# Designing an antibody against ribosomal protein uS8

The target is uS8, a protein of the small ribosomal subunit of Legionella pneumophila. Its site combines a helix bearing acidic residues, neighbouring strands, and loops with aromatic side chains.

Target sequence: MSMHDPIADMLTRIRNGQQAKHQQVTLVSSKLKEEIARVLKEEGYIQDFFIETLPNGLKSITLKLKYYHGRPVIEFIKRISRPGLRVYKSYKDLHSIPGFGVAILSTSKGIMTHVSAKVKGVGGEVICEVA

The binder is an antibody Fv, numbered sequentially along each chain.

Starting design: VH: QVQLVQSGAEVKKPGASVKVSCKASGYTFTSYATNWVRQAPRQGLEWMGMIMIYYNITRYAQKFKDRVTMTRDTSTSTVYMELSSLRSEDTAVYYCARKVRYVRGGRFLDYWGQGTLVTVSS VL: DIVMTQTPLSLSVTPGQPASISCRSSESLLFFPDLTNLYWYLHKPGQPPQLLIYLASNRFSGVPDRFSGSGSGTDFTLKISRVEAEDVGVYYCMQNLFSFGTFGGGTKVEIK

In silico complex, binder last:
Amino acid sequence: MSMHDPIADMLTRIRNGQQAKHQQVTLVSSKLKEEIARVLKEEGYIQDFFIETLPNGLKSITLKLKYYHGRPVIEFIKRISRPGLRVYKSYKDLHSIPGFGVAILSTSKGIMTHVSAKVKGVGGEVICEVA
Amino acid sequence: QVQLVQSGAEVKKPGASVKVSCKASGYTFTSYATNWVRQAPRQGLEWMGMIMIYYNITRYAQKFKDRVTMTRDTSTSTVYMELSSLRSEDTAVYYCARKVRYVRGGRFLDYWGQGTLVTVSS
Amino acid sequence: DIVMTQTPLSLSVTPGQPASISCRSSESLLFFPDLTNLYWYLHKPGQPPQLLIYLASNRFSGVPDRFSGSGSGTDFTLKISRVEAEDVGVYYCMQNLFSFGTFGGGTKVEIK
């Protein structure tokens, strides 16, 4: 049952990779993982990412991890909505998301931060929080 | 309306510690970080560190990391900054400020406390 | 730590004349190709500091349009097109890359 939440796996690999001070982590890609990586890059939490098609036809995504004076830039990353317990917020409720960092949402207008979602007047599923 | 109210002025002797409070109101306390900035006489602003309130994660400027502790009490919406082993050069006005995360990784200090004068003298 | 260097240390300006303040960082402040994690604050006597410019070139809400910021990478400029009496104070650039802040040394602006 360890892979019933591929997004939780992605976030754990990021956390572990930063604790081990790796320059990058590589995992099997999906459209959702690619969009999360884009938002992480845009918010300055990772240096970059790239996608490769493997010989078996599967796609891999590589995240280039980011550090400041030897410390990971991501201090906190947590899966919020899970397959067994989904979490949704309307745009009116987005100011109540706890923490200083960002929440990454899946909305009808795409994957975005809670700040962008509030500006666009959309709510959605709260995928994760990053600080 | 957003407000940060700091504790009153303090006079301390070298080697002592000081603990300055910053009480927040008018916003969701746990949704922001609080920063501390000081200004010594005839000097510029100096960033000391910050606390991410909800996560209780702190980041300190290298100069202060061995002497500063930042804590918070979410039940009173109050942040504390404690500076130990005080020296005369620690005489300064100490400010707390709310840090906002803005789009595309912008991070700025939008509301500031009134400042707390700490005087270190023999 | 990223070092922020401001010049000049002080300016004495005739009312209505322009002023220009330079800031240089020891490392690039780029977040995206076009976005830079650089901020300008004004510290007036008897008041806490106030934000003027965010992300190098954007005026904060309520800041008069006579204030403008420019620059990228490591070199930045704050311009005041027409200095007014209320603009007196000390101007600071600040970087906040990776949630670690550093202020420049400040530039005092006075009226002649």
């Amino acid at each position: 049952m360890s892979m019933h939440d591929p997004i939780a796996d992605m976030l754990t690999r990021i956390r572990n990779g930063q604790q081990a001070k790796h320059q990058q982590v590589t995992l099997v890609s999906s459209k959702l993982k690619e969009e999360i990586a884009r938002v992480l890059k845009e918010e300055g939490y990772i240096q970059d990412f790239f996608i490769e098609t493997l010989p078996n036809g599967l796609k891999s995504i590589t995240l280039k991890l980011k550090y400041y004076h030897g410390r990971p830039v991501i201090e906190f990353i947590k899966r919020i909505s899970r397959p067994g317990l989904r979490v949704y917020k309307s745009y009116k409720d987005l100011h109540s998301i706890p923490g200083f960092g960002v929440a990454i949402l899946s909305t009808s207008k795409g994957i975005m931060t809670h700040v962008s979602a509030k500006v666009k007047g959309v709510g959605g599923e709260v995928i994760c929080e990053v600080a | 309306q957003v407000q940060l109210v700091q504790s009153g002025a303090e006079v301390k002797k070298p080697g002592a510690s000081v603990k300055v409070s910053c009480k927040a109101s008018g916003y969701t306390f746990t949704s922001y970080a609080t920063n501390w900035v000081r200004q010594a006489p005839r000097q510029g602003l100096e960033w000391m560190g910050m606390i991410m309130i909800y996560y209780n994660i702190t980041r300190y400027a290298q100069k202060f990391k061995d002497r500063v502790t930042m804590t918070r009490d979410t039940s009173t919406s109050t942040v504390y900054m404690e500076l130990s082993s005080l020296r005369s050069e620690d005489t300064a006005v100490y400010y707390c400020a709310r840090k906002v995360r803005y789009v595309r990784g912008g991070r700025f200090l939008d509301y500031w406390g009134q400042g707390t004068l700490v005087t270190v003298s023999s | 730590d990223i070092v922020m260097t401001q010049t000049p240390l002080s300016l004495s300006v005739t009312p209505g004349q322009p002023a220009s303040i330079s800031c240089r960082s020891s490392e690039s402040l780029l977040f995206f190709p076009d976005l830079t994690n650089l901020y300008w604050y004004l510290h007036k006597p008897g008041q806490p500091p106030q934000l003027l410019i965010y992300l190098a070139s954007n005026r904060f809400s309520g800041v008069p349009d006579r204030f403008s910021g420019s620059g990228s990478g490591t070199d930045f400029t704050l311009k005041i097109s027409r200095v007014e009496a209320e603009d007196v104070g000390v101007y600071y650039c600040m970087q906040n890359l990776f949630s670690f802040g550093t202020f420049g040394g400040g530039t005092k602006v006075e009226i002649k």

All structures and changes in binding described here are computed, and none has been measured. The starting design serves as the current lead until another improves on it.

1. Do heavy-chain S31L, V100W and R107Y improve complementarity with the target? Prediction: No, binding is about the same. Heavy-chain Leu31 trades serine's hydrogen bond to target Ile97 for packing against Pro98 and backbone bonds to Gly99 and Phe100. Heavy-chain Tyr107 meets target Phe100, but the new tryptophan only grazes that loop. Heavy-chain Thr30 loses its backbone bond to target Gly99, perhaps offsetting the gains. The edits are dropped.

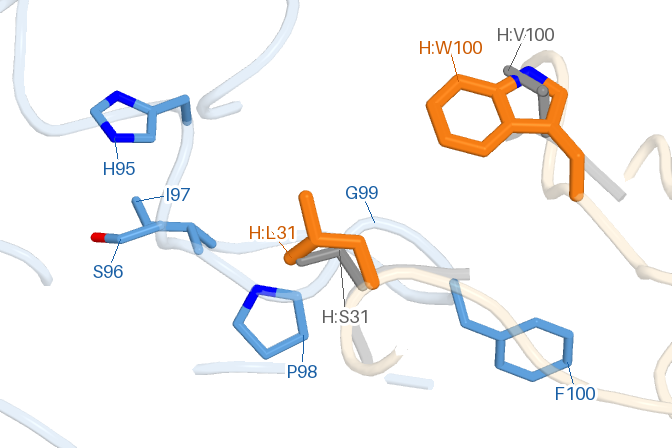
Heavy-chain S31L and V100W beside target Ile97 to Phe100, with old side chains gray, new ones orange and target residues blue. Here and below, any dashes link polar atoms that lie close in one sampled model; the text goes by what most predictions agree on, which may be fewer bonds.

2. Is the design with heavy-chain K99M and light-chain F98P an improvement over the current lead? Prediction: Yes, an improvement. Heavy-chain Met99 lies against target Phe100 as lysine did, and an uncharged side chain may suit that ring better. Light-chain Pro98 keeps phenylalanine's contact with target Tyr68 but gives up Lys66 and Val73. Neither edit can be credited alone, and both carry forward.

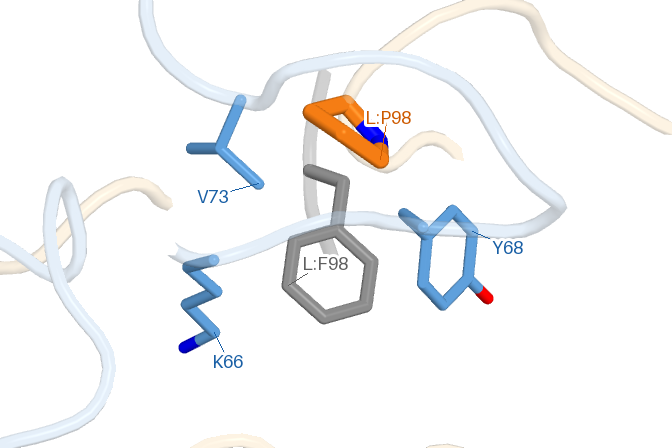
Light-chain F98P beside target Lys66, Tyr68 and Val73.

3. Are heavy-chain V100K, R104K and R107K harmful or helpful to the complex? Prediction: Helpful. Much as before, heavy-chain Lys100 skims target Phe100, heavy-chain Lys107 rests against it, and heavy-chain Lys104 just reaches target Glu42 and Glu43. These unchanged contacts do not explain the gain. All three lysines carry forward.

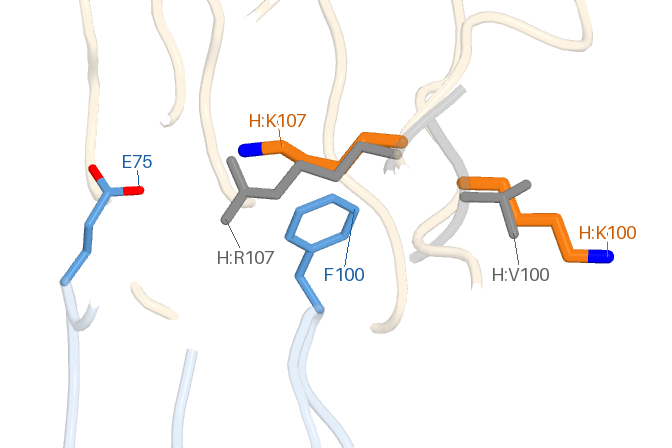
Heavy-chain R107K and V100K with target Glu75 and Phe100.

4. Would you expect heavy-chain S31N and light-chain S99D to destabilise the complex? Prediction: Yes, it is likely destabilised. Heavy-chain Asn31 bonds to the backbone of target His95 and Gly99, where serine made only glancing contact with the loop. Light-chain Asp99, however, loses serine's hydrogen bond to target Glu75, plausibly because the two acids repel. The current lead stays.

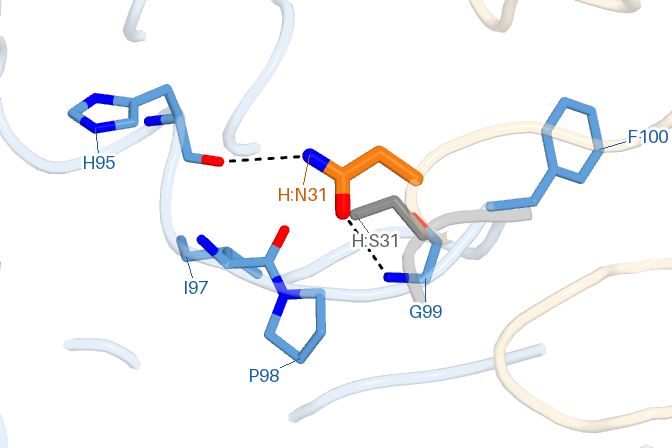
Heavy-chain S31N beside target His95 and Gly99.

5. Is the design with heavy-chain M99A and K104R worth pursuing? Prediction: No, it binds worse. Heavy-chain Arg104 sits more firmly against target Glu43 than lysine did, and heavy-chain Ala99 still touches target Phe100. Alanine may cover that ring less well than methionine, though the edits are not tested separately. Neither is kept.

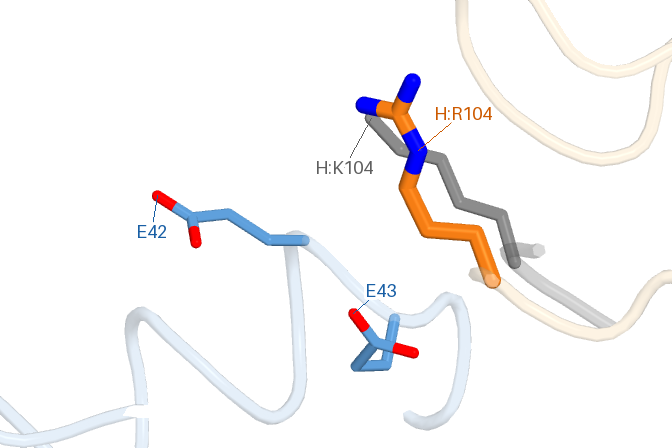
Heavy-chain K104R beside target Glu42 and Glu43.

6. Do heavy-chain S31D and R59Y improve complementarity at the interface? Prediction: No, binding is far worse. The binder cannot be placed reliably, so its new contacts are unknown. In the current lead, heavy-chain Ser31 brushes the target's Phe100 loop and heavy-chain Arg59 forms a salt bridge with target Glu75. Tyrosine cannot supply that charge, which may contribute to the loss. Both edits are dropped.

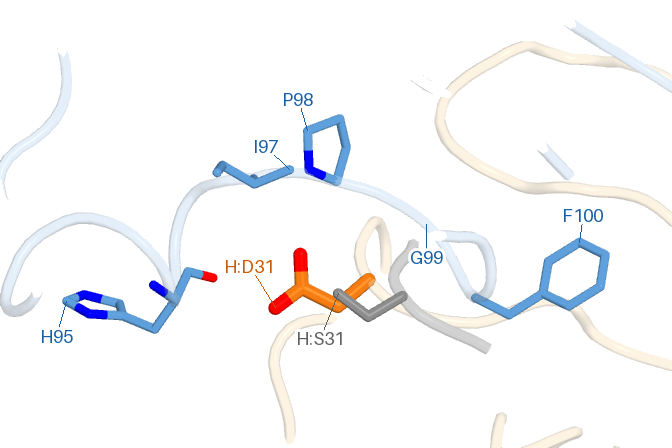
Heavy-chain S31D with target His95 and Ile97 to Phe100.

7. Does the design with heavy-chain Y55K, I57Y and R101K improve on the current lead? Prediction: No, it is a large step backward. No dependable model of this complex emerges. Before the edits, heavy-chain Tyr55 and Ile57 both lean on target Phe76, and the tyrosine also covers target Gly99, Phe100 and Ala131. Heavy-chain Arg101 hydrogen-bonds to target Tyr45 and lies along Phe100 and Gly101. Lysine probably substitutes poorly for a broad ring or for arginine's flat, bond-rich tip. The current lead stays.

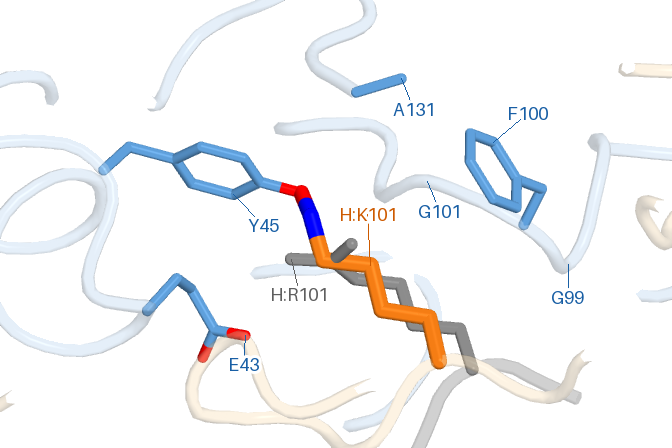
Heavy-chain R101K with target Glu43, Tyr45, Phe100 and Gly101.

8. Are heavy-chain Y54N and I57H harmful or helpful? Prediction: Harmful. Heavy-chain Asn54 retains tyrosine's contact with target Pro98 but loses Gly99. Heavy-chain His57 gives up isoleucine's packing against target Phe76 and hydrogen-bonds to Glu75, while heavy-chain Tyr55 parts from target Phe100. The lost packing may outweigh the new polar contacts. Neither edit is kept.

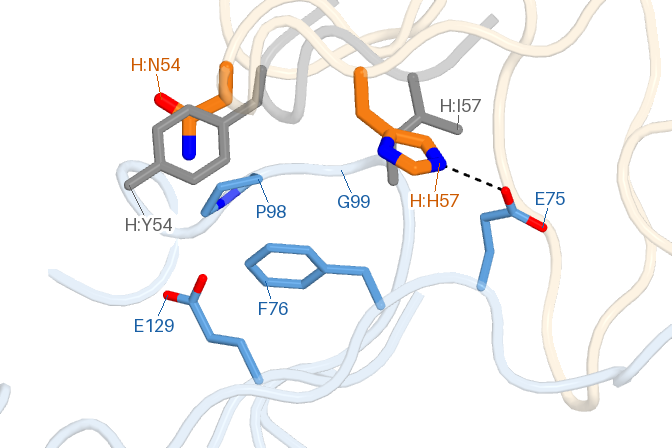
Heavy-chain Y54N and I57H with target Glu75, Phe76, Pro98 and Gly99.

9. Would you expect heavy-chain S31E and light-chain F32K to destabilise the complex? Prediction: No, stability likely stays about the same. Heavy-chain Glu31, like serine, only skims the target. Light-chain Lys32 exchanges phenylalanine's contact with target Glu42 for a salt bridge to Glu43. Elsewhere, heavy-chain Thr30 loses its backbone bond to target Gly99, so gains and losses may cancel. The current lead stays.

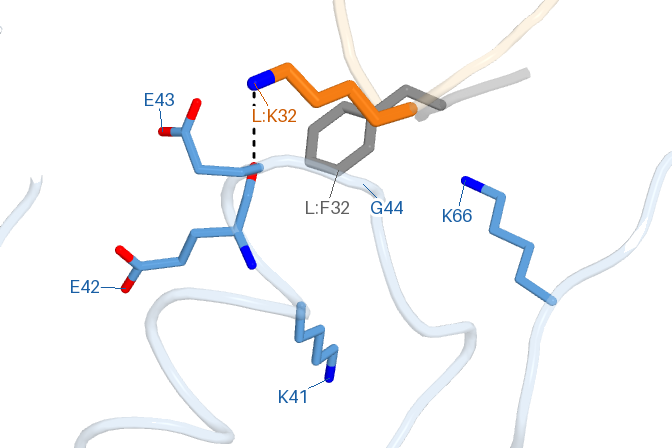
Light-chain F32K beside target Glu42, Glu43 and Gly44.

10. Is the design with heavy-chain T58Y and light-chain P98F worth pursuing? Prediction: Yes, it binds better. The binder shifts on the target. Heavy-chain Tyr58 bonds through its backbone to target Arg71, whereas threonine had no lasting contact. The restored light-chain Phe98 meets target Lys66 and Tyr68, where proline met Tyr68 and Arg71. Heavy-chain Ser31 and Tyr55 gain hydrogen bonds to target Pro98 and Glu129, respectively. The benefit may come from this overall reseating, and both edits carry forward.

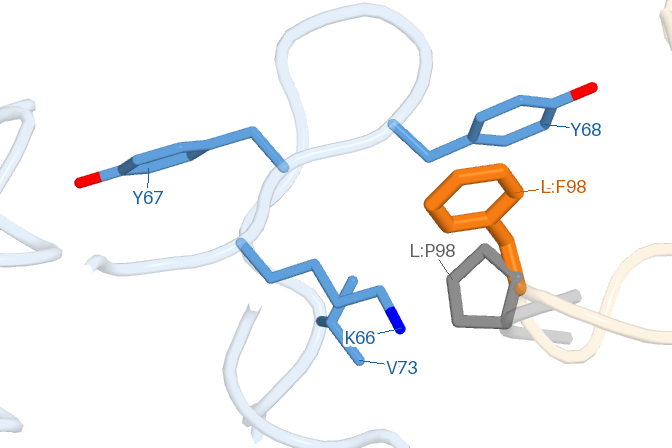
Light-chain P98F beside target Lys66 and Tyr68, with the previous binder overlaid on the new pose.

11. Do heavy-chain Y102A and light-chain N37L improve the fit to the target? Prediction: No, binding worsens greatly. Heavy-chain Tyr102 only grazes target Val115, and alanine loses even that. Light-chain position 37 has no consistent target contact either way. However, heavy-chain Arg101 loses its salt bridge to target Glu43 and its hydrogen bonds to Tyr45 and Gly101. One or both replaced residues may help hold its loop in shape. The edits are dropped.

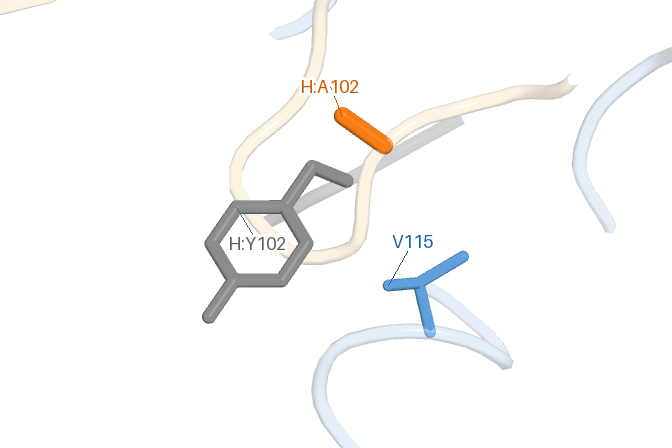
Heavy-chain Y102A beside target Val115.

12. Is the design with light-chain L97D and F98P an improvement over the current lead? Prediction: No, it is a step backward. Light-chain Asp97 loses leucine's faint contact with target Lys66, and light-chain Pro98 touches target Val73 instead of Lys66 and Tyr68. Lost aromatic packing may matter in this pose, but proline also accompanies the gain in design 2, so the aspartate may be partly or wholly responsible. Neither edit is kept.

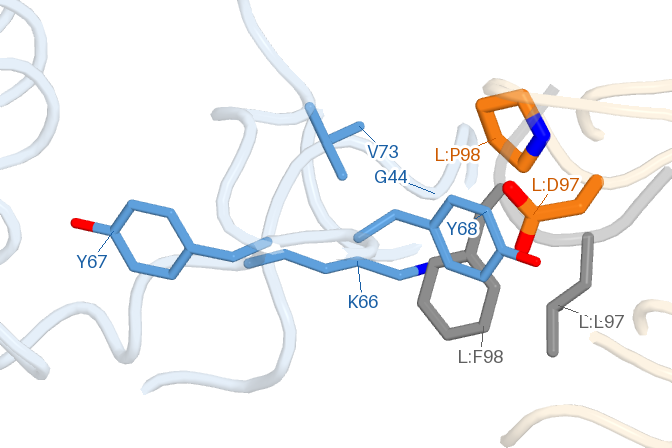
Light-chain F98P and L97D with target Lys66, Tyr68 and Val73.

13. Are heavy-chain G105A and light-chain F32L harmful or helpful to the complex? Prediction: Very harmful. Heavy-chain Ala105 loses glycine's backbone hydrogen bond to target Glu43, and heavy-chain Arg101 loses its salt bridge to the same residue. Light-chain Leu32 reaches only target Glu42, whereas phenylalanine also spans Arg38 and Lys41. Since design 9 tolerates losing that ring, albeit in an earlier pose, a loop shape that needs glycine is a plausible explanation. The current lead stays.

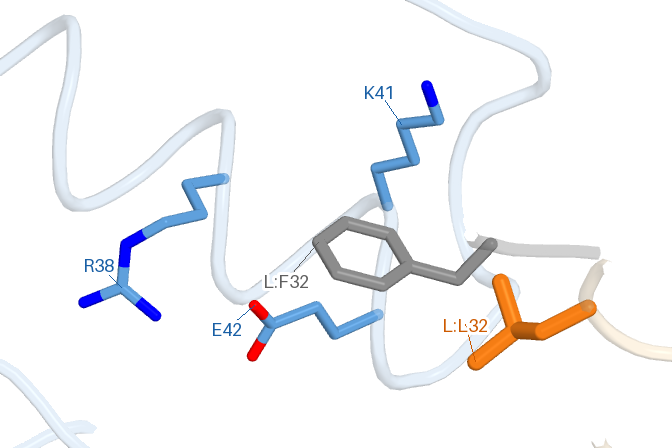
Light-chain F32L beside target Arg38, Lys41 and Glu42.

14. Would you expect heavy-chain S31N and M52I to destabilise the complex? Prediction: No, stability is likely about the same. Heavy-chain Asn31 bonds to the target backbone at His95 and Gly99 instead of Pro98. Heavy-chain Ile52 rests against target Phe100 as methionine did. These may be roughly even exchanges, although heavy-chain Tyr55 loses contact with target Phe100 and Gly101. The edits are dropped.

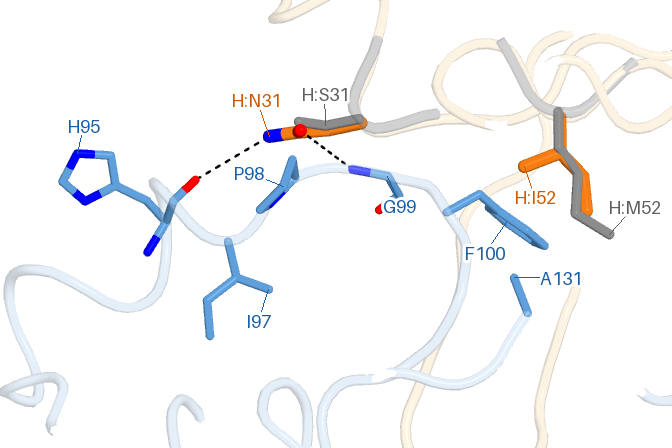
Heavy-chain S31N and M52I with target His95, Pro98, Gly99 and Phe100.

Design 10 is the best overall, and is predicted to bind far better than the start. It carries heavy-chain T58Y, K99M, V100K, R104K and R107K, with the light chain back at its starting sequence.

Final design: VH: QVQLVQSGAEVKKPGASVKVSCKASGYTFTSYATNWVRQAPRQGLEWMGMIMIYYNIYRYAQKFKDRVTMTRDTSTSTVYMELSSLRSEDTAVYYCARMKRYVKGGKFLDYWGQGTLVTVSS VL: DIVMTQTPLSLSVTPGQPASISCRSSESLLFFPDLTNLYWYLHKPGQPPQLLIYLASNRFSGVPDRFSGSGSGTDFTLKISRVEAEDVGVYYCMQNLFSFGTFGGGTKVEIK

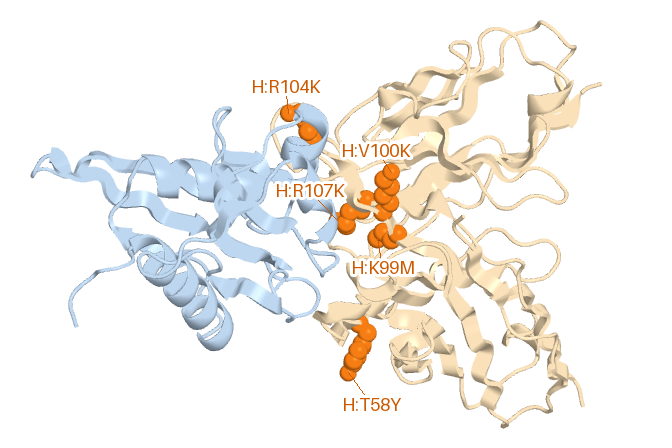
The final complex, with the target pale blue, the binder pale orange and side chains that differ from the start as orange spheres.

The predictions favor surrounding target Phe100 and its loop with nonpolar and aromatic side chains: heavy-chain Ala33, Met52, Tyr54, Tyr55 and Met99. They favor positive charges facing the target's acids, with heavy-chain Arg59, Arg101 and Lys104 pairing with target Glu75, Glu43 and Glu42, respectively. Light-chain Phe32 covers the target helix, while light-chain Phe98 and Phe100 meet target Tyr68. Heavy-chain position 31 appears comparatively tolerant.

Because the edits come in groups, advice on single positions remains an inference. The predictions argue against trimming the packing around target Phe100, replacing heavy-chain Arg59 or Arg101, or placing acids at light-chain positions 97 and 99. They also favor preserving heavy-chain Tyr102 and Gly105 and light-chain Asn37, which may support the binding loop despite offering little side-chain contact themselves.